# Computed effects of binder mutations at a lysozyme surface

The target is lysozyme from Gammaproteobacteria; the sequence used may be one domain of it.

Target sequence: MQISEKGLKKLKIYEGCSLTAYLCPARVWTIGYGHTRGVKPGDAITDEQATQFLLEDLAPVYLTIESNVKVPLTQGQFDALCSFIFNCGAGAFVRSTLLKKLNACDYKGAANEFMRWNQAGGRILPGLDARRASERTMFLS

Starting binder, a minibinder: MRFFELSEDDTLEEIIFYMNRQLKQGSKALAETDDPEEREEILEILGGMIAQFLEAVKRVLEERRR

Modelled complex:
Amino acid sequence: MQISEKGLKKLKIYEGCSLTAYLCPARVWTIGYGHTRGVKPGDAITDEQATQFLLEDLAPVYLTIESNVKVPLTQGQFDALCSFIFNCGAGAFVRSTLLKKLNACDYKGAANEFMRWNQAGGRILPGLDARRASERTMFLS
Amino acid sequence: MRFFELSEDDTLEEIIFYMNRQLKQGSKALAETDDPEEREEILEILGGMIAQFLEAVKRVLEERRR
């Protein structure tokens, strides 16, 4: 299973895009939609290349879902998990109450768990809150 | 994998950099989308991001005045 075009469009909005290399806060050379492998200062890419890197970077996300989710997923549920894992990381997902509820067939409970992932530094961030709400809506659609 | 989420430690320059990247993507998505329901979803996402950027800018400006 792979992310839908609607899901990919939303993910692109959340991540933002740079067609020239920049140094992210973690001091890693980054380009496109958060792509880091092989990036050097001064690199420049096209929109098409940025999308291709994003699709490549989603492959480990798909494997994380396939390896850990033991219940059927709709396309909207799959898209929401892709966006969540891409943002929060595979480790966080694997250990999450979201995954635990999901594998217990508690889809509604799992959907509500997205909203708990809306903080940085102990504060609720409106942008994270909005992203989690959008992901929850995808999950329920 | 990525943490381009705003934080308390972000400078004004970093906040504007993130804002520019995300708003450009949102504007592009709107230009490419005709379906009214899908457009409304995109606008809701952008609204949340704009609110986050405004709160971050306000925080930095308040800290400069202290």
């Amino acid at each position: 299973m792979q992310i839908s075009e609607k899901g990919l469009k939303k993910l692109k909005i959340y991540e933002g895009c740079s067609l020239t290399a920049y140094l992210c806060p973690a001091r890693v050379w980054t380009i496109g939609y958060g792509h880091t492998r092989g990036v050097k200062p001064g690199d420049a890419i096209t929109d098409e290349q940025a999308t291709q890197f994003l699709l490549e970077d989603l492959a480990p996300v798909y494997l994380t879902i396939e390896s850990n989710v033991k219940v059927p997923l709709t396309q909207g549920q799959f898209d929401a998990l892709c966006s969540f894992i891409f943002n929060c990381g595979a480790g966080a997902f694997v250990r999450s109450t979201l995954l635990k509820k999901l594998n217990a067939c508690d889809y509604k409970g799992a959907a509500n768990e997205f909203m708990r992932w809306n903080q940085a530094g102990g504060r609720i961030l409106p942008g994270l809150d909005a992203r989690r709400a959008s992901e929850r809506t995808m999950f329920l659609s | 994998m990525r943490f381009f989420e705003l934080s308390e430690d972000d400078t004004l320059e970093e906040i504007i950099f993130y804002m520019n990247r995300q708003l450009k993507q949102g504007s592009k998505a709107l230009a490419e989308t005709d379906d009214p329901e899908e457009r409304e979803e995109i606008l809701e996402i952008l609204g949340g991001m704009i609110a986050q950027f405004l709160e971050a800018v306000k925080r930095v400006l308040e800290e400069r005045r202290r």

Every structure and every binding outcome below was computed; no laboratory measurement of affinity supports them.

## 1. Glu32Tyr

The first mutation, Glu32Tyr, changed helix 1 of the binder. Predicted affinity decreased relative to the parent, here the starting design, which was therefore kept. In the parent, Glu32 sat at the margin of the interface, with only a marginal approach to the target's Lys9. Tyr32 could not be placed reliably, so its new surroundings are unknown. One plausible reason is the loss of a negative charge near a lysine, although the contact was too weak to make this certain.

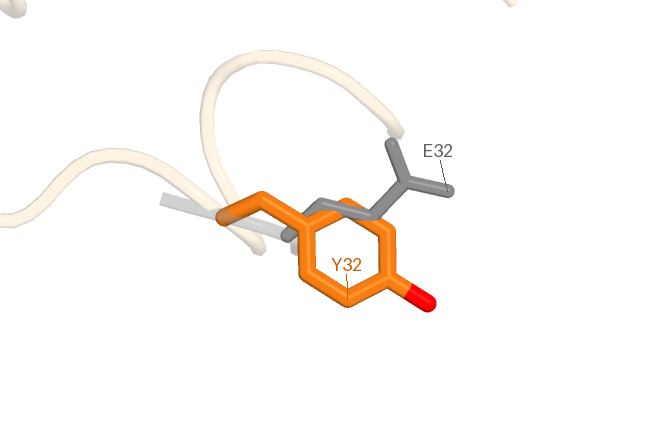
Close-up of Glu32Tyr, with the old side chain in gray and the new one in orange; no target residue (blue) is close enough to be drawn. The close-ups each come from a single predicted structure, whose polar contacts are dashed; the text counts only contacts that most of the models share.

## 2. Ile42Trp

Ile42Trp altered helix 2 of the binder. The mutant underperformed in silico by a wide margin, and the parent stayed in place. Ile42 had rested against the target's Ile13, one aliphatic side chain against another. The model gave no dependable position for Trp42. The likeliest explanation is size: tryptophan is much bulkier than isoleucine, and the space beside Ile13 may not accommodate it.

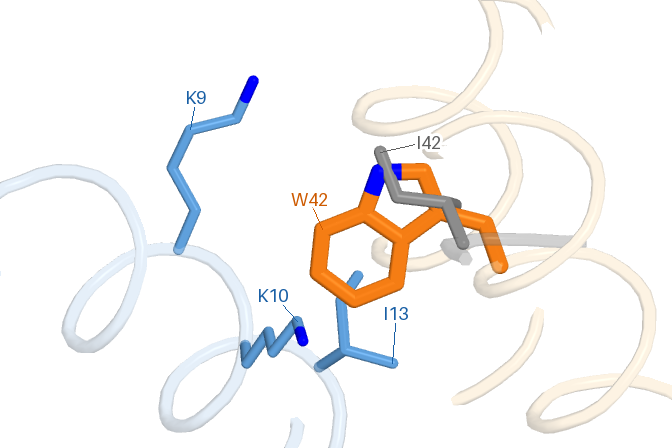
Close-up of Ile42Trp, with target residues Lys9, Lys10 and Ile13.

## 3. Glu41Asp

In this mutant, Glu41 on helix 2 was shortened to aspartate. Predicted affinity was essentially unchanged, and the parent was retained. Glu41 had both packed against the target's Lys10 and formed a salt bridge with it. Asp41 kept the salt bridge but lost the packing. The preserved negative charge probably accounts for the even result, since the two side chains differ only in length.

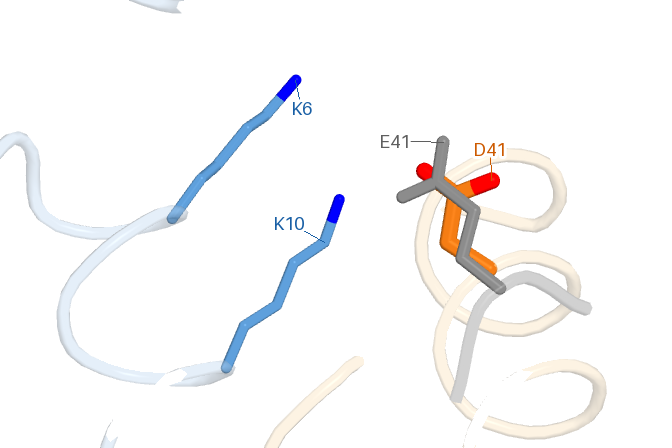
Close-up of Glu41Asp, with target residues Lys6 and Lys10.

## 4. Leu46Met

Leu46Met exchanged one hydrophobic side chain for another on helix 2. It came out level with the parent in the prediction and was not carried forward. Leu46 had made only slight contact with the target's Ile13, and Met46 made no lasting contact at all. Elsewhere, the binder's Gln22 now lay against the target's Tyr14. With so little resting on position 46, a conservative swap would be expected to matter little.

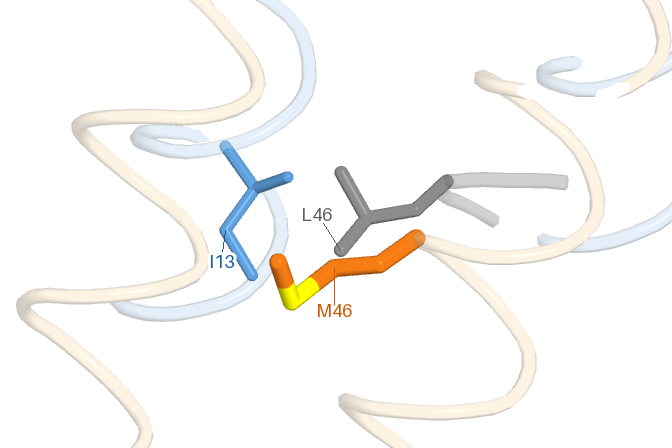
Close-up of Leu46Met, with target residue Ile13.

## 5. Phe4Leu

Phe4Leu replaced an aromatic residue in the binder's N-terminal loop with a smaller aliphatic one. The prediction did not separate mutant from parent, and the parent remained the reference. Neither Phe4 nor Leu4 held a stable contact with the target. The neutral outcome therefore fits a side chain that contributes little directly to the interface.

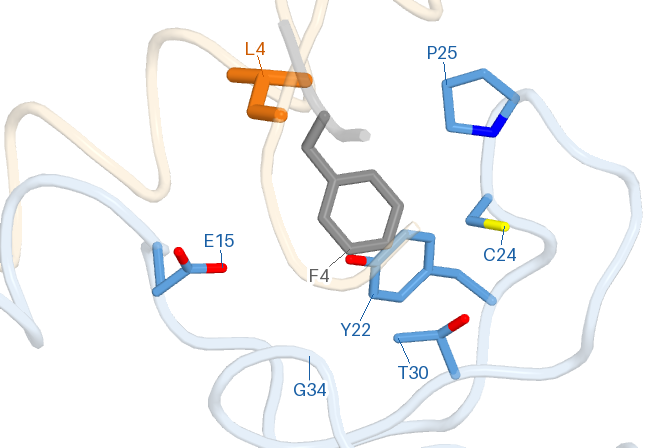
Close-up of Phe4Leu, with target residues including Glu15, Tyr22, Pro25 and Gly34.

## 6. Glu38Arg

Glu38Arg reversed the charge at a helix 2 position. The mutation was predicted to diminish binding severely, and the parent was kept. Glu38 had packed against the target's Lys6 and formed a salt bridge with its Lys9. The pose of Arg38 was not reliable, so no replacement contacts can be described. Repulsion offers a simple explanation: the mutation puts a positive charge where the target already presents lysines.

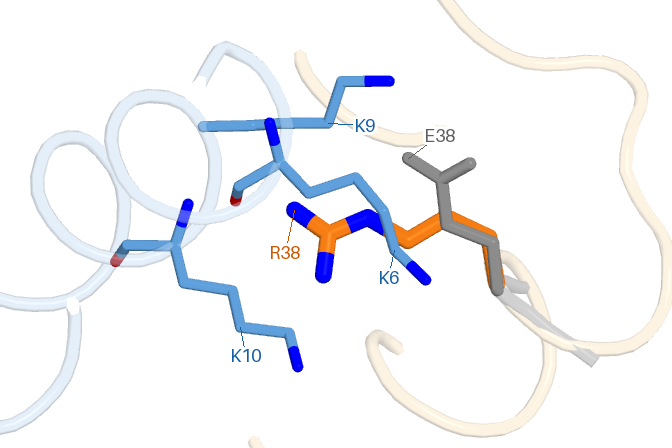
Close-up of Glu38Arg, laid onto the earlier design's pose, with target residues Lys6, Lys9 and Lys10.

## 7. Glu38Met

The same position was next changed to methionine, again starting from the parent with Glu38. This mutant also came out behind in the prediction, though not by the large margin seen with arginine. The parent did not change. Methionine can offer hydrophobic packing but cannot form the salt bridge that Glu38 made with the target's Lys9, and Met38 had no trustworthy placement. Taken together, the two mutants suggest that a negative charge is useful here, with a positive one worse than none.

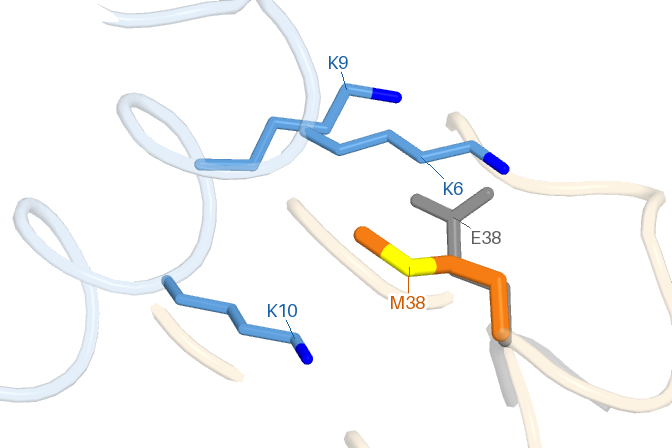
Close-up of Glu38Met, with target residues Lys6, Lys9 and Lys10.

## 8. Gln25Trp

Gln25Trp placed a large aromatic side chain on helix 1. Predicted affinity decreased, and the parent was retained. Gln25 had packed among the target's Lys12, Gly16, Cys17 and Tyr33, with a hydrogen bond to Tyr33. For Trp25 the model offered no settled arrangement. Bulk is the probable difficulty, because this part of the interface was already closely occupied by the smaller glutamine.

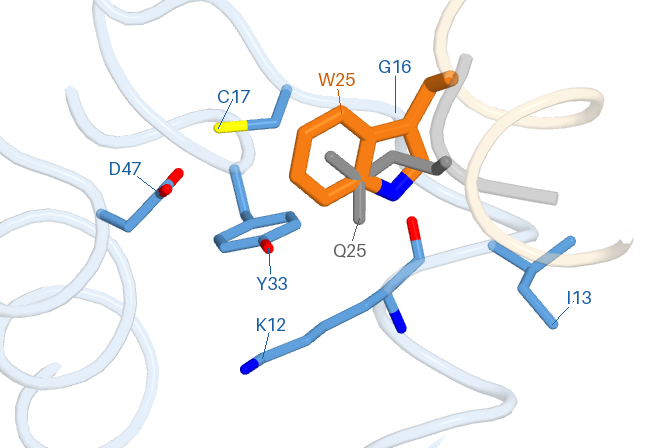
Close-up of Gln25Trp, with target residues Lys12, Ile13, Gly16, Cys17, Tyr33 and Asp47.

## 9. Gln22His

Gln22His introduced a ring at another helix 1 position. The mutant was predicted to bind about as well as the parent, which stayed unchanged. The side chain of Gln22 had hydrogen-bonded to the backbone of the target's Tyr14. His22 reached the backbone of both Ile13 and Tyr14 and also packed against Glu15 and Gly16. Other binder residues gained contacts too: Phe3 with Leu128, Arg21 with Ser18, and Met49 with Tyr14. The contacts do not explain why these additions brought no predicted gain.

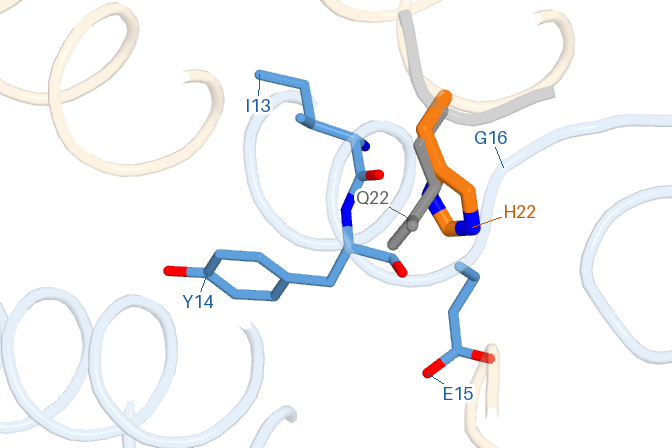
Close-up of Gln22His, with target residues Ile13, Tyr14, Glu15 and Gly16.

## 10. Arg21Gly

Arg21Gly removed an entire long, charged side chain from helix 1. Predicted affinity increased, and this mutant became the new parent. The result is striking because Arg21 had been well engaged: it hydrogen-bonded to Tyr22 and to the backbone of Glu15 and Gly16, and packed against Gly16, Cys17 and Tyr22, all in the target. Gly21 instead made a backbone-to-backbone hydrogen bond with Cys17. Elsewhere, the binder's Met49 gained packing on Tyr14, while Glu38 lost its packing on Lys6. Removing the bulk may have let the backbones come together, but the contacts alone do not settle the matter.

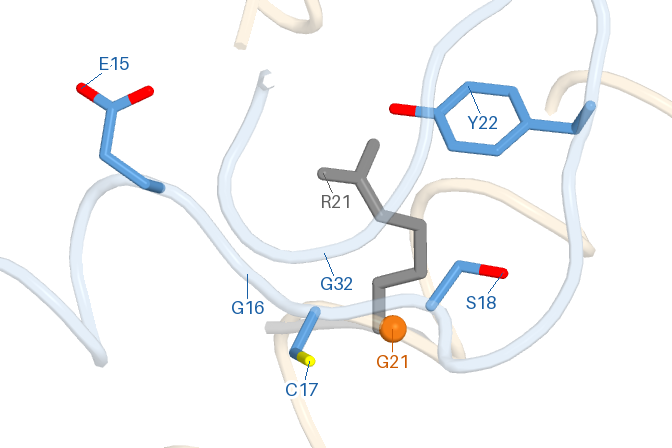
Close-up of Arg21Gly, with target residues including Glu15, Gly16, Cys17, Ser18 and Tyr22.

## 11. Glu41Tyr

With Gly21 now in the parent, Glu41 on helix 2 was replaced by tyrosine. The mutant fell far behind in the prediction, and the Gly21 parent was kept. In that parent, Glu41 formed a salt bridge with the target's Lys10 and a hydrogen bond with Ser134. Tyr41 could not be positioned with confidence. Tyrosine is normally uncharged, so it cannot replace the salt bridge. That reading also fits the earlier aspartate mutant, which kept the charge and held its predicted affinity.

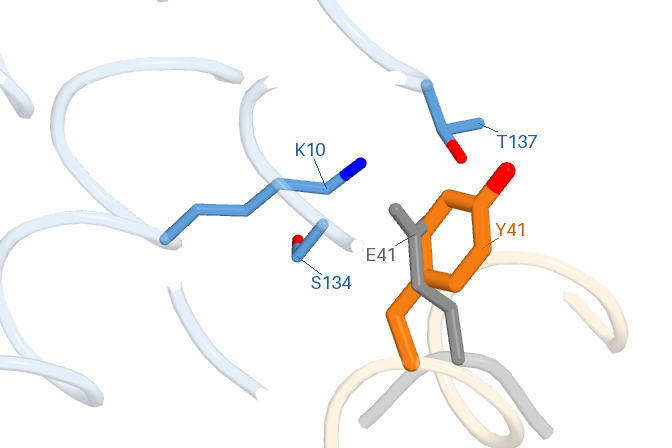
Close-up of Glu41Tyr, with target residues Lys10, Ser134 and Thr137.

## 12. Gln25Ala

Gln25Ala returned to the helix 1 position where tryptophan had been tried, this time with a small side chain. It outperformed the parent in silico and became the new parent, now carrying Gly21 and Ala25. The packing of Gln25 on the target's Gly16, Cys17 and Tyr33 disappeared, as did its hydrogen bond to Tyr33; Ala25 kept only the packing on Lys12.

Other contacts shifted. Lys28 packed on Asp47, Glu32 made a hydrogen bond to Lys9 through its own backbone, and Glu38 packed on Lys6. Meanwhile, Ile45 lost Ser134, Gly48 lost its backbone-to-backbone hydrogen bond with Gly127, and Gln52 lost Leu125. The opposite results for alanine and tryptophan suggest that a small residue suits this position.

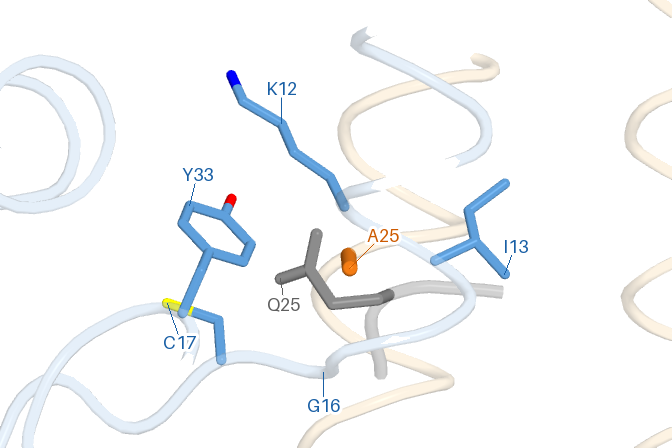
Close-up of Gln25Ala, with target residues Lys12, Ile13, Gly16, Cys17 and Tyr33.

## 13. Arg2Lys

Arg2Lys exchanged one positively charged residue for another in the N-terminal loop. The prediction showed no meaningful change, and the parent stayed as it was. Arg2 had come only marginally close to the target's Pro25, and Lys2 held no stable contact. The mutation preserved the charge and disturbed little, which is consistent with the flat outcome.

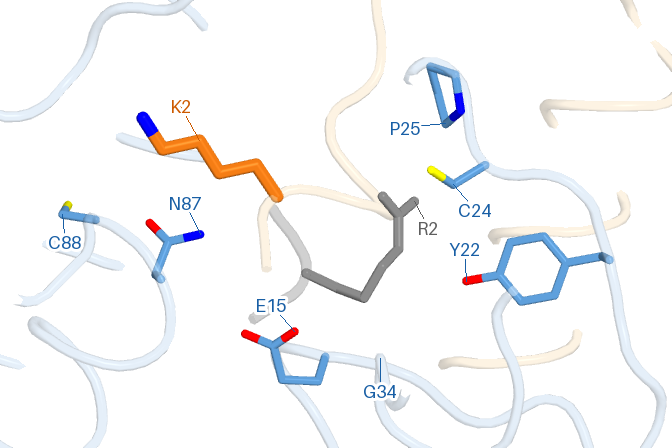
Close-up of Arg2Lys, with target residues including Glu15, Tyr22, Pro25 and Asn87.

## 14. Phe3Asp

Phe3Asp was a far more drastic change in the same loop, replacing a hydrophobic ring with a negative charge. Even so, predicted affinity matched that of the parent, which was retained. Neither Phe3 nor Asp3 made a lasting contact with the target, so the tolerance is understandable. The only gain was remote: the binder's Ala25 also packed against Ile13.

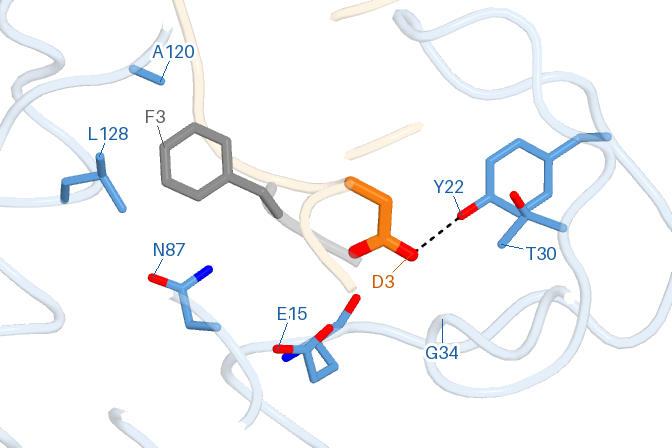
Close-up of Phe3Asp, with target residues including Glu15, Tyr22, Ala120 and Leu128.

## 15. Gln22His

Gln22His was made again, now in the parent containing Gly21 and Ala25. This time it came out ahead in the prediction, and the mutant became the new parent. Both Gln22 and His22 hydrogen-bonded through their side chains to the backbone of the target's Ile13 and Tyr14. The histidine also packed against Tyr14, Glu15 and Gly16.

A further change appeared at the binder's Lys24, which now packed on Cys17 and Leu19 and formed a salt bridge with Asp47. That shift was absent when the same mutation was made in the starting design, and may help explain the different outcome. Whether Gly21, Ala25 or both made the difference was not isolated.

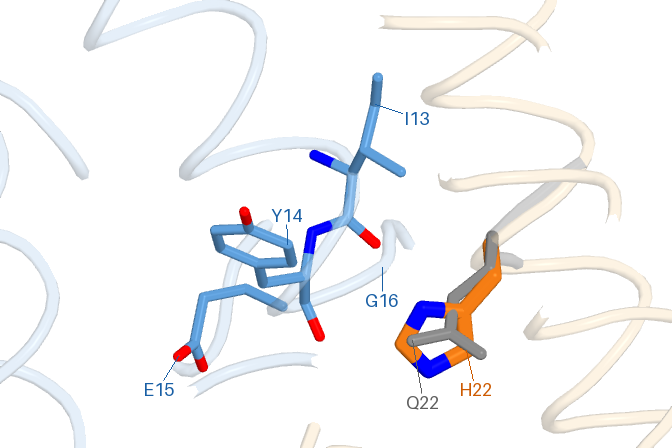
Close-up of Gln22His in the later parent, with target residues Ile13, Tyr14, Glu15 and Gly16.

## 16. Ala29Tyr

Ala29Tyr enlarged a small residue on helix 1. The mutation was predicted to diminish binding by a large margin, and the parent with His22 was kept. Ala29 packed on the target's Lys9 and Ile13, and Tyr29 was modelled touching the same residues. The loss appeared elsewhere, as Lys24 gave up its packing on Cys17 and Leu19 and its salt bridge with Asp47. The larger side chain may have shifted the helix away from that arrangement.

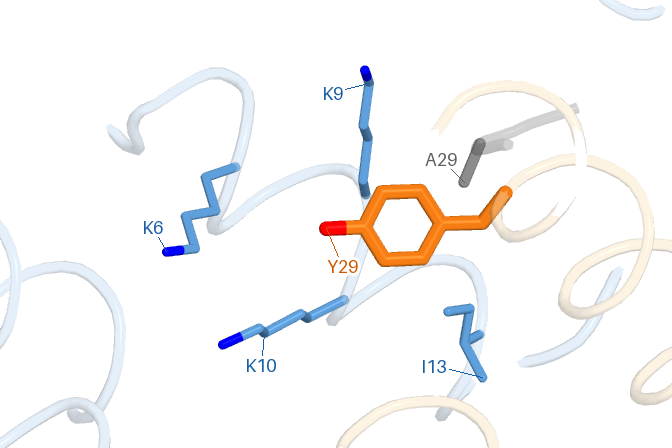
Close-up of Ala29Tyr, with target residues Lys6, Lys9, Lys10 and Ile13.

## 17. Phe17His

Phe17His replaced one aromatic ring with a more polar one near the start of helix 1. Predicted affinity decreased, and the parent was retained. Both Phe17 and His17 packed on the target's Tyr22, and the binder's Met1 even gained contact with Glu15. The contact pattern therefore does not account for the loss. Histidine's greater polarity may make it a poorer partner for this aromatic neighbor.

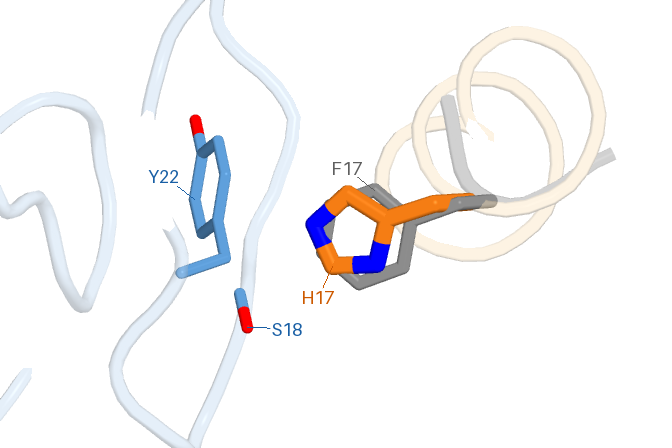
Close-up of Phe17His, with target residues Ser18 and Tyr22.

## 18. Ser7Asp

Ser7Asp added a negative charge to the N-terminal loop. The mutant was predicted to be on a par with the parent, which was not replaced. Ser7 had no stable target contact, and Asp7 came only marginally near the target's Arg123. The binder's Glu5 also gained packing on Ala120. Opposite charges could in principle attract here, but the approach was probably too slight to register.

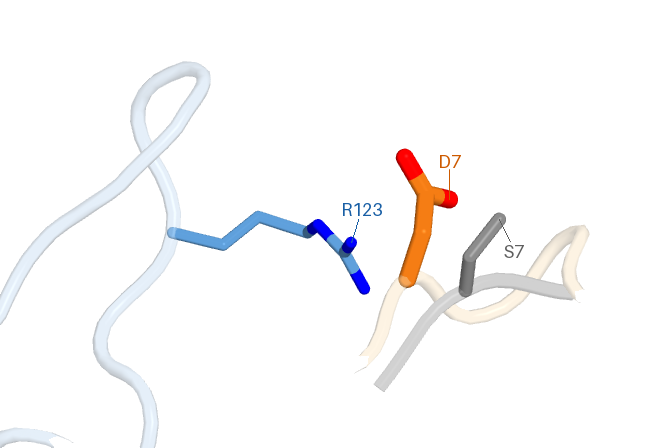
Close-up of Ser7Asp, with target residue Arg123.

## Final design

The best design overall was the last parent, which differs from the start by Arg21Gly, Gln25Ala and Gln22His. It was predicted to bind far better than the starting design, and its modelled interface was confident.

Final binder: MRFFELSEDDTLEEIIFYMNGHLKAGSKALAETDDPEEREEILEILGGMIAQFLEAVKRVLEERRR

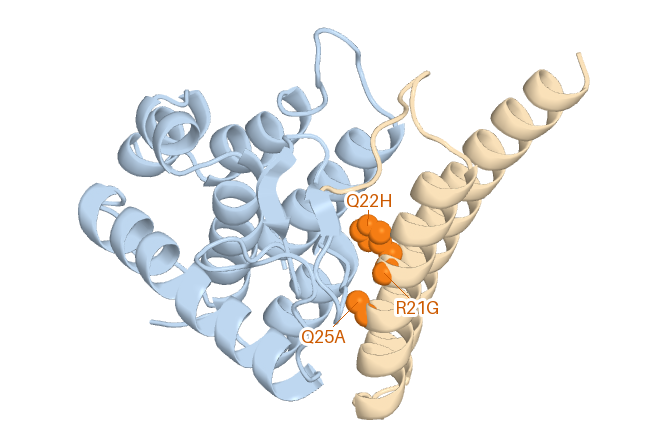
The whole final complex, with the target in pale blue, the binder in pale orange, and the side chains that differ from the start shown as orange spheres.

## What this target wants from a binder

The predictions favor negative charge facing the target's lysine-rich helix. Glu38 meets Lys6 and Lys9, while Glu41 meets Lys6 and Lys10. At position 41, aspartate served as well as glutamate and tyrosine was far worse; at position 38, methionine was worse and arginine far worse. Glu32 also appears worth keeping, though its role is less clear.

Along helix 1, small residues are favored at positions 21, 25 and 29. Glycine at 21 and alanine at 25 each improved the prediction, whereas tryptophan at 25 and tyrosine at 29 reduced it. Only glycine was tried in place of Arg21, so other small residues remain open there. Histidine suits position 22 when Gly21 and Ala25 are both present, but it gave no gain in the starting design. The accompanying contacts of Lys24 with Cys17, Leu19 and Asp47 look useful, although Lys24 itself was never mutated.

Hydrophobic contacts complete the interface. Ile42 fits beside Ile13, where tryptophan was strongly disfavored, and Phe17 is preferred over histidine beside Tyr22. Ile45 and Met49 add contacts around Lys10, Ile13 and Tyr14, but were not tested by mutation.

The mutations tried at positions 2, 3, 4, 7 and 46 changed little, so these sites offer freedom rather than clear gains. Position 3 carries a caution: Phe3 touches Gly127 in the final design, but its mutation was tried in an earlier parent. Overall, the predictions advise against large aromatic residues at the tightly packed positions tested and against removing the negative charges that face the lysines. They also show that a long side chain with many contacts is not necessarily better than a small one.